The starting design is a 93-residue minibinder that rests its third and fourth helices, and the loop between them, against a mostly loop-built surface of dihydrofolate reductase from Bacteroides. All structures and outcomes described here are computed predictions, not experimental measurements.

Target sequence: MAKVKVVMAVTLDGFLPKENEHLMQWLKNDNRGFPRWRDGCTYPLFPHYPLLDLICQKNRESDSFIYLAEILDEETAELLRGLSLYKLVDEMIVYQVPVSYGTGFNLKNHFQPDNWMLCKIKSFRNNICCMRYKRVPDGKTL

Starting binder sequence: KELEELLKSKKFRKKIRKKVKELMKEIEKEKGKKSKSAKYVLETIDFILGKRKGKVPVEAQAIALKRVLRHAKKKNKEVADAIEKFIKEEAKK

Predicted starting complex, target first:
């Protein structure tokens, strides 16, 4: 079964980092940031990708077929909403940026209630932390 | 299929990516929703065929390319047809 991965960055207090945020340039361009996940990606998911097609394709393809959704703005956040609604995300990669905004665009309404298992965590000298979570299958408890 | 064999050729992939970039320049002269959708398709094709460190299997690249072209025929038929025609022409060489 093909894998669906989501990569995103969030501030310490849960907001989507702004495009001009200094550390976002590192995340977008450094091989330890978002580019790492593009290297293994078979098909980049874009806003308005037909999710019914994704459900069928995911079941037909091997686990070497990797879809990647990069959540960068409000438009790509709607892709996350759809992926979450259909429980299509296999792995969530979260880069925590060490800033607090207090207000801004929050992703809380783009998730469904679900359980996630932390599989790996890595910190960097610029104080960014990368956390990798896999979705816990329905009916399983942590 | 024959697309899988063609995609093993670095030269073939480079030629398709060059054609994609030419079409992106043509589309940048146009504005509107249709231009954005067409650019999105072309960027996806370039990404699928691009050089990647993780080595995506050629079989998966062929499947991905066929799918983006099939989706493009629904909304960007001219772009999809142009790429498919170019692929067919290059395959005869």
């Amino acid at each position: 079964m093909a894998k669906v991965k989501v990569v995103m960055a969030v501030t310490l207090d849960g907001f989507l980092p702004k495009e001009n945020e200094h550390l976002m340039q590192w995340l977008k361009n450094d091989n330890r940031g978002f580019p790492r996940w593009r290297d293994g990606c078979t098909y980049p998911l874009f806003p308005h990708y037909p999710l019914l097609d994704l459900i069928c394709q995911k079941n037909r393809e091997s686990d070497s077929f990797i879809y990647l959704a990069e959540i960068l703005d409000e438009e790509t956040a709607e892709l996350l909403r759809g992926l979450s609604l259909y429980k299509l995300v296999d792995e969530m990669i979260v880069y925590q940026v060490p800033v607090s905004y207090g207000t801004g665009f929050n992703l809380k309404n783009h998730f469904q209630p679900d359980n996630w298992m932390l599989c790996k965590i890595k910190s960097f000298r610029n104080n960014i932390c990368c956390m990798r979570y896999k979705r816990v299958p329905d009916g399983k408890t942590l | 299929k024959e697309l899988e064999e063609l995609l093993k050729s670095k030269k073939f992939r480079k030629k398709i990516r060059k054609k994609v970039k030419e079409l992106m320049k043509e589309i940048e002269k146009e504005k509107g929703k249709k231009s954005k959708s067409a650019k999105y398709v072309l960027e996806t094709i370039d990404f699928i065929l691009g050089k990647r460190k993780g080595k995506v299997p050629v079989e998966a690249q062929a499947i991905a390319l066929k799918r983006v072209l099939r989706h493009a025929k629904k909304k960007n038929k001219e772009v999809a047809d142009a790429i498919e025609k170019f692929i067919k022409e290059e395959a005869k060489k």

On the binder's third helix, Tyr40, Thr44, Phe47 and Ile48 follow the target segment that runs from Arg38 to Pro47. In the connecting loop, Arg52 hydrogen-bonds to the backbone of target Cys41, and Val56 lies on target Thr42. From the fourth helix, Ala60 and Ile63 meet target Phe65, while Ala64, Arg67 and Val68 gather around target Tyr43. Binder His71 lies against target Tyr49 and Pro50 and hydrogen-bonds to target Asp53. Each step makes one mutation in the parent, meaning the best binder so far.

The first step, G54P, replaces a loop glycine that only grazes target Asp39. Scoring of G54P against the target places its predicted binding below the parent's. The variant has no reliably modelled pose, so its contacts are unknown. Proline restricts the backbone, and may deny the loop a shape that glycine allows.

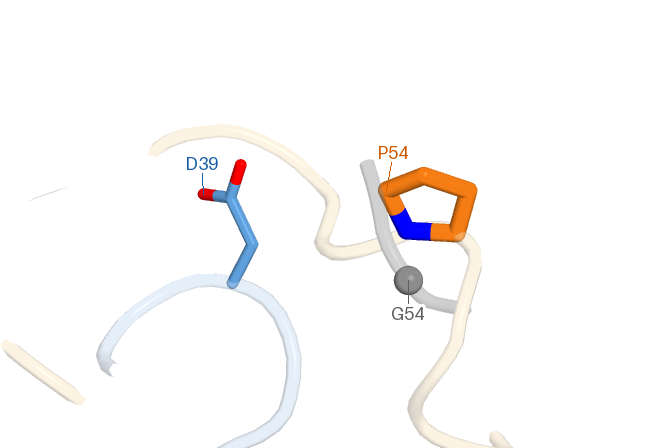
G54P near target Asp39, with the old side chain in gray, the new one in orange and the target in blue. Only one of the repeated predictions is pictured each time, with dashes for its possible hydrogen bonds; the text goes by what most predictions agree on, which may be fewer bonds.

I63L alters a residue of the fourth helix that leans on target Phe65. I63L versus the parent: weaker predicted binding. No dependable placement emerges for the variant. Leucine matches isoleucine in size and is similarly nonpolar, so the point at which the side chain branches may matter here.

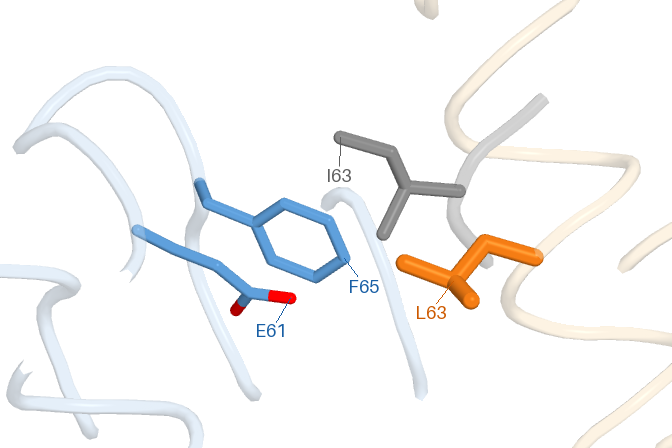
I63L with target Glu61 and Phe65.

A64G removes the methyl group with which binder Ala64 touches target Tyr43. Were the binder to take on A64G, the expected result would be a large loss of binding. The bound arrangement becomes uncertain. Glycine probably costs twice, by leaving a gap beside the ring and by making the helix less stable.

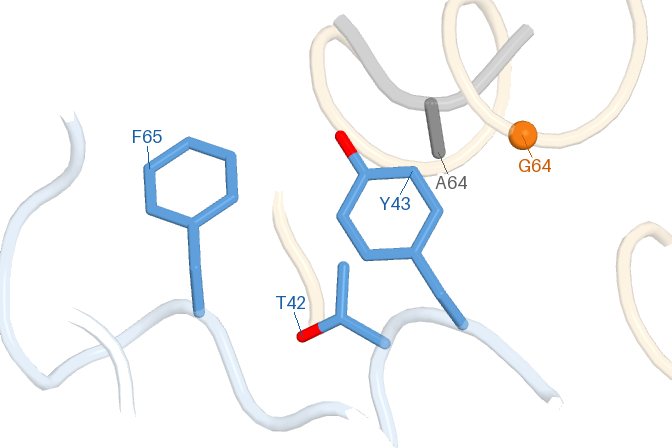
A64G among target Thr42, Tyr43 and Phe65.

G54V returns to the loop glycine at the fringe of target Asp39. The G54V variant is predicted to show much weaker binding than the parent, and it cannot be positioned with confidence. Valine and proline both tolerate fewer backbone angles than glycine, which suggests that this residue serves the shape of the loop more than any direct contact.

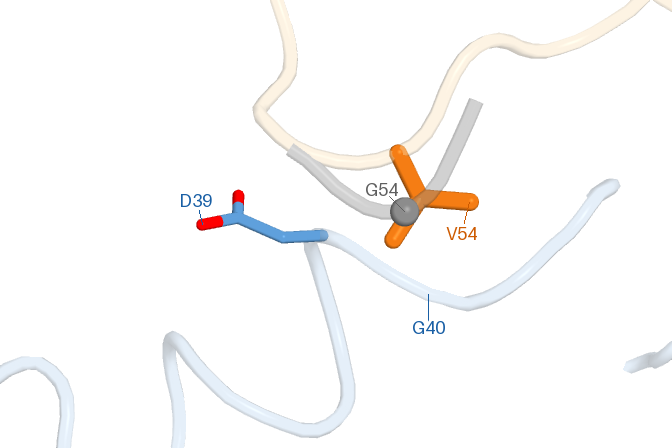
G54V beside target Asp39 and Gly40.

I63M exchanges the isoleucine on target Phe65 for a longer, unbranched side chain. Scoring places the modelled binding of I63M far below that of the parent. There is no trustworthy pose to inspect. Taken with leucine, methionine suggests that nonpolar character is not enough, and that the compact, stiff shape of isoleucine suits this spot.

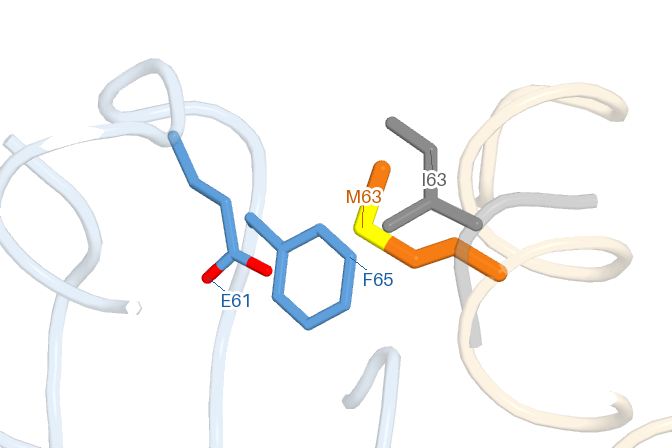
I63M with target Glu61 and Phe65.

R67A truncates binder Arg67, which lies against target Tyr43 and Gln57, forms a salt bridge with target Glu61 and hydrogen-bonds to target Tyr67. Set against the parent, R67A is computed to bind more weakly. Its pose is unresolved, but a methyl group has neither the reach nor the charge to maintain those interactions, which is the likely cause.

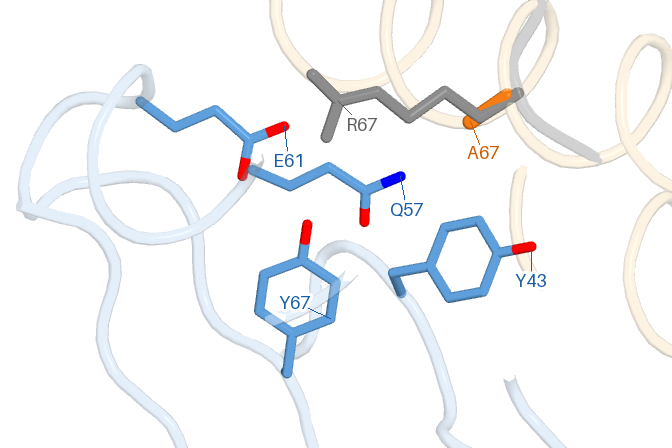
R67A laid onto the parent's pose, with target Tyr43, Gln57, Glu61 and Tyr67.

V56K puts a long, charged side chain in place of the loop valine that rests on target Thr42. Were the binder to adopt V56K, a severe loss of binding would be expected. No firm docking is found. Lysine may be a poor substitute for a short nonpolar contact, and its charge would be costly to shield from water.

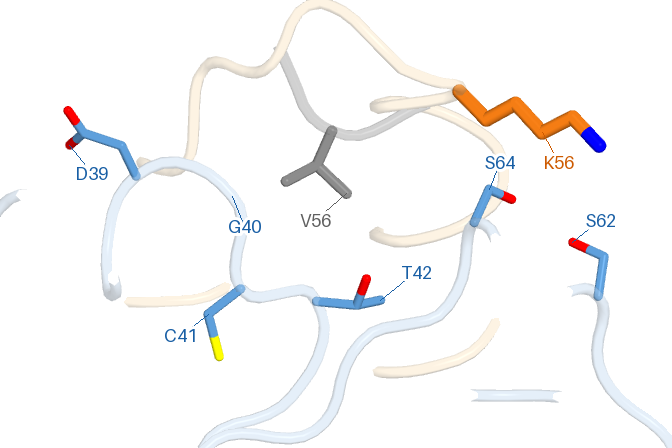
V56K laid onto the parent's pose, with target Asp39 through Thr42, Ser62 and Ser64.

K55R keeps the positive charge of a loop lysine that makes only glancing contact with target Asp39. The K55R variant is expected to bind more weakly than the parent. Its placement is in doubt, and the lysine's scant contact does not explain why so conservative a mutation should matter.

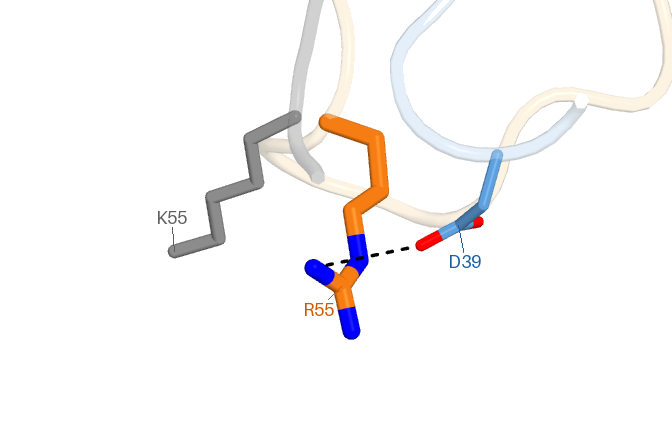
K55R near target Asp39.

Y40W enlarges binder Tyr40, which covers target Phe46 and Pro47 and hydrogen-bonds to the backbone of that phenylalanine. Scoring of Y40W puts it below the parent in predicted binding. The complex has no well-defined arrangement. Tryptophan lacks the tyrosine hydroxyl, and its broader ring may fit less readily against the target loop.

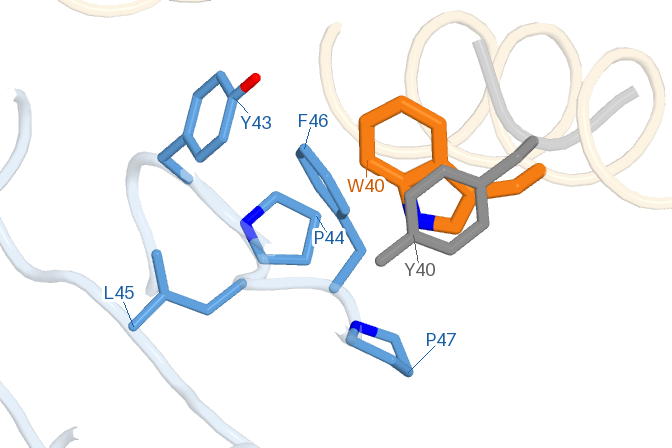
Y40W alongside target Tyr43 through Pro47.

A60V adds two methyl groups to a helical alanine in contact with target Phe65. A60V versus the parent: weaker, by prediction. The variant settles into no convincing pose. A branched nonpolar side chain may crowd this position, and valine is also less at home in a helix than alanine.

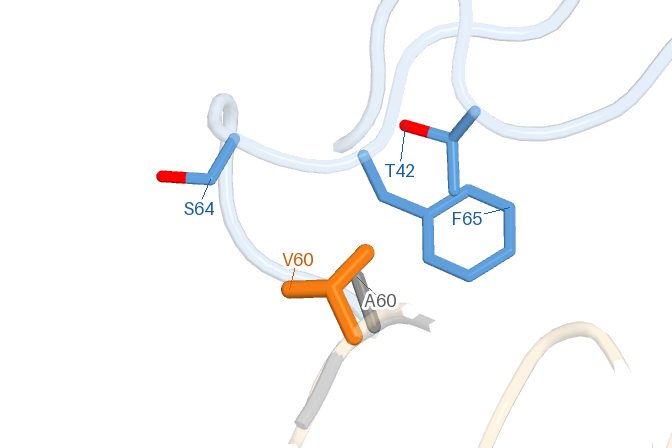
A60V with target Thr42, Ser64 and Phe65.

Y40D trades the tyrosine lying over target Phe46 and Pro47 for a short acid. If the binder took on Y40D, the predicted result would be a steep fall in binding. Its new contacts cannot be assigned. Aspartate is probably too short and polar to cover either ring, and it tends to weaken a helix.

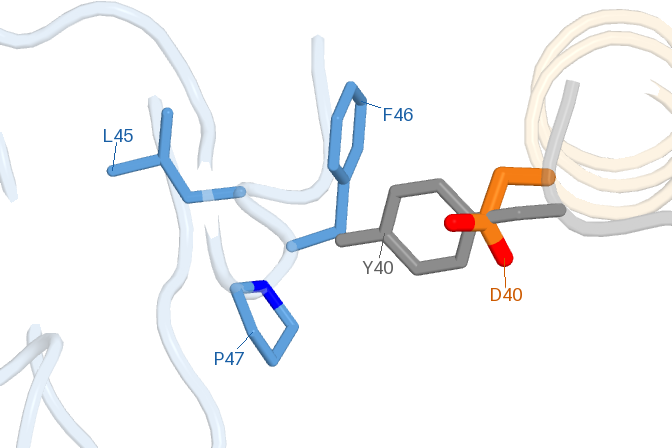
Y40D with target Leu45, Phe46 and Pro47.

A60D places the same acid where binder Ala60 meets target Phe65. The A60D variant is predicted to show much stronger binding than the parent, and it becomes the new parent. Asp60 keeps the contact with target Phe65 and adds a hydrogen bond to target Ser64. Elsewhere, binder Val56 gains target Gly40 and binder His71 gains target Phe46. The hydrogen bond, which the side chains of alanine and valine cannot make, plausibly fixes the fourth helix and helps the wider interface to settle.

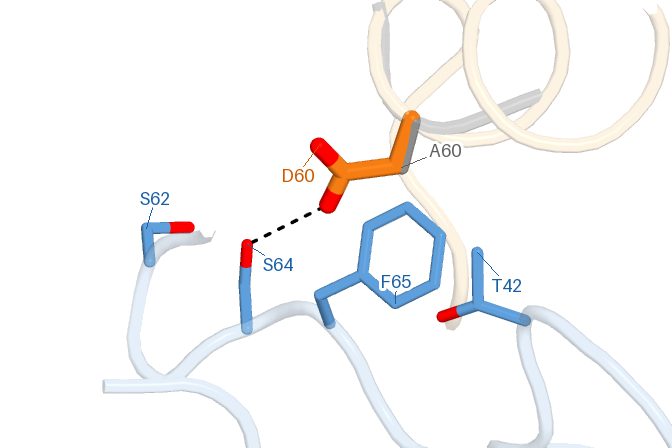
A60D with target Thr42, Ser62, Ser64 and Phe65.

T44S takes a methyl group from binder Thr44, which in this parent nestles against target Tyr43, Pro44 and Phe46. Scoring of T44S places its computed binding below the parent's. Ser44 merely brushes target Pro44, although binder Phe47 picks up target Tyr43 and Leu68. The threonine methyl appears to supply close packing that these gains do not repay.

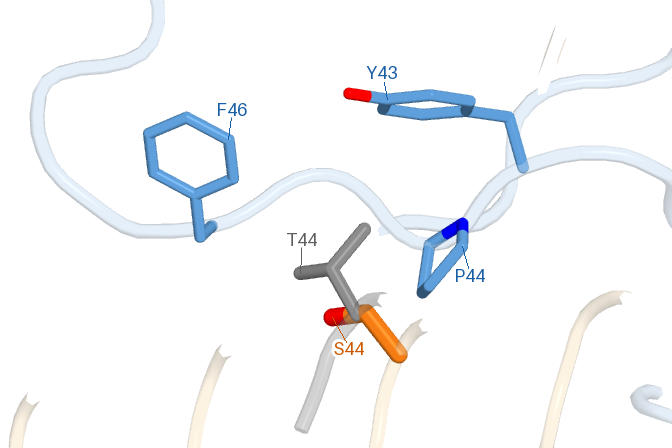
T44S with target Tyr43, Pro44 and Phe46.

V68A shrinks a valine of the fourth helix that abuts target Tyr43. V68A versus the parent: stronger predicted binding, so it is carried forward with A60D. Ala68 still touches target Tyr43. Binder Val41 now meets target Phe46, binder His71 meets target Tyr49, and binder Thr44 hydrogen-bonds to the backbone of target Pro44. In exchange, binder Tyr40 and Thr44 leave target Phe46, and binder Arg52 leaves target Asp39. The smaller residue may let the helices seat more comfortably around the target tyrosine, and alanine also favors a helix.

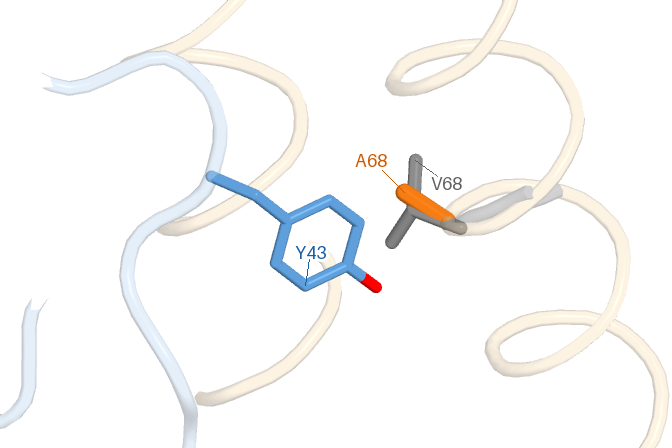
V68A beside target Tyr43.

R52W substitutes a bulky aromatic group for the loop arginine that hydrogen-bonds to the backbone of target Cys41. Were the binder to take on R52W, the modelled result would be a large loss of binding. Trp52 finds no lasting partner on the target. Binder Thr44 loses its hydrogen bond and binder Val56 parts from target Gly40, although binder Tyr40 regains target Phe46. The arginine seems to act as a tether on which neighboring contacts depend.

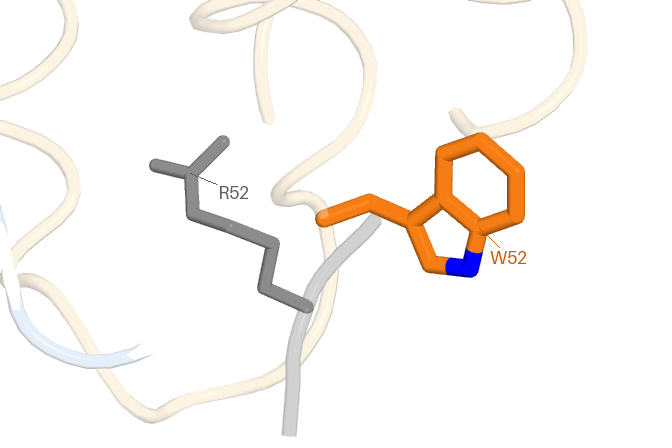
R52W with the parent laid onto the variant's pose and no target residue near enough to be drawn.

Y40E replaces binder Tyr40, which now lies against target Pro47 and Glu75 and hydrogen-bonds to the latter. The Y40E variant is expected to bind about as well as the parent, which is retained. Glu40 rests on target Phe46, and binder Phe47 gains target Thr42, Tyr43 and Leu68. Binder Val41 and His71 lose target Phe46, however, and binder Thr44 loses its hydrogen bond, so the changes may simply cancel. Glutamate's extra methylene could explain why it fares better than aspartate, but the two mutations have different parents.

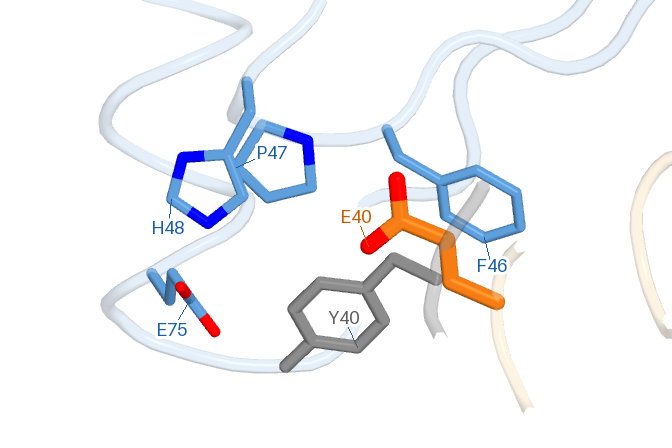
Y40E with target Phe46, Pro47, His48 and Glu75.

T44S recurs in the current parent, where the threonine contacts target Tyr43 and Pro44 and hydrogen-bonds to the proline's backbone. Scoring again places T44S below the parent in predicted binding. Ser44 preserves the hydrogen bond but loses the packing, while binder Tyr40 returns to target Phe46. With the hydroxyl still engaged, the missing methyl group is the likeliest cause.

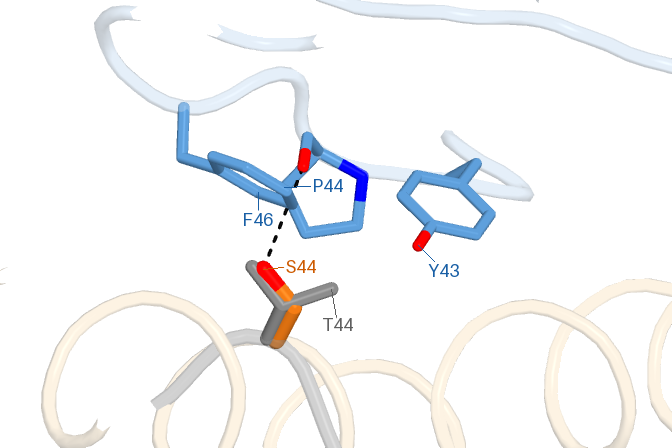
T44S in the binder carrying A60D and V68A, with target Tyr43, Pro44 and Phe46.

F47L removes the ring with which binder Phe47 spans target Arg38, Cys41 and Pro44. Compared with the parent, F47L is predicted to be the weaker binder. Leu47 keeps target Arg38 and Pro44 but no longer reaches the cysteine. Binder Lys51 gains hydrogen bonds to the backbone of target Arg38 and Cys41, and binder Thr44 gains target Phe46, yet binder Val56 loses target Gly40 and binder Ala64 loses target Tyr43. The broad ring probably fills this surface better and helps keep both helices seated.

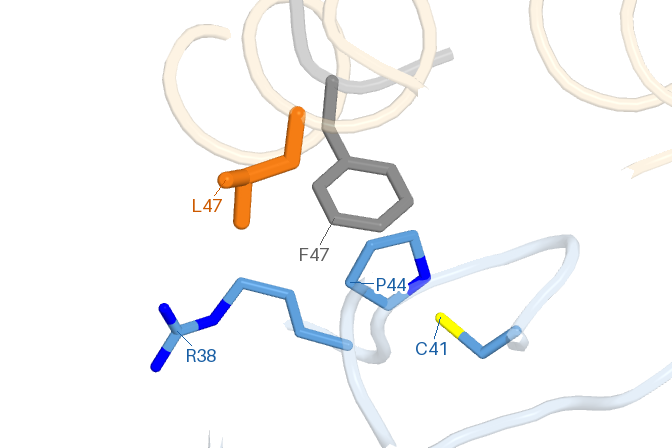
F47L with target Arg38, Cys41 and Pro44.

The best design overall carries A60D and V68A. It is predicted to bind far better than the starting design, and its interface is modelled with confidence.

Final binder sequence: KELEELLKSKKFRKKIRKKVKELMKEIEKEKGKKSKSAKYVLETIDFILGKRKGKVPVEDQAIALKRALRHAKKKNKEVADAIEKFIKEEAKK

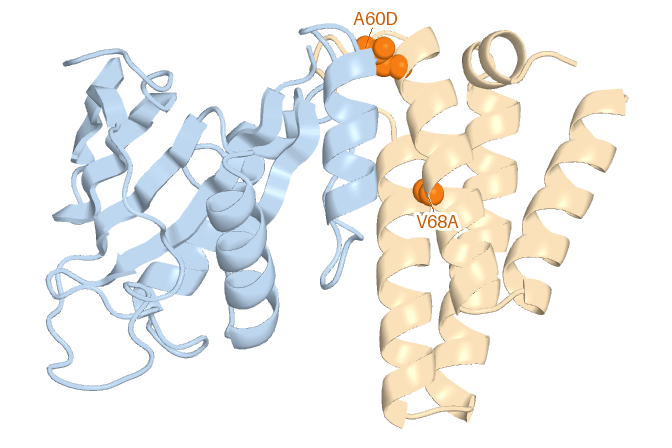
The final complex, with the target in pale blue, the binder in pale orange and the side chains from A60D and V68A as orange spheres.

The predictions favor a binder that encloses target Tyr43 with Thr44, Ile48, Ala64, Arg67 and Ala68. Single methyl groups appear to matter here: threonine is preferred to serine at position 44 and alanine to glycine at 64, while alanine outdoes the larger valine at 68. On either side, they favor phenylalanine at binder position 47, across target Arg38, Cys41 and Pro44, and isoleucine at 63, against target Phe65. Binder Val41 and His71 extend the packing to target Phe46, though neither is tested by mutation.

Around this core, the predictions favor well-placed polar anchors on the binder: aspartate at 60 for target Ser64, which brings the largest gain, arginine at 52 for the backbone of target Cys41, and arginine at 67 for target Gln57, Glu61 and Tyr67. Binder position 40 accepts tyrosine or, in the improved design, glutamate. The predictions disfavor tryptophan at 40 or 52, aspartate at 40, valine at 60, leucine at 47, leucine or methionine at 63, and the tested replacements of loop residues Gly54, Lys55 and Val56. Many of these cautions come from variants of the starting design with no clear pose, so the preferences are firmer than their structural explanations.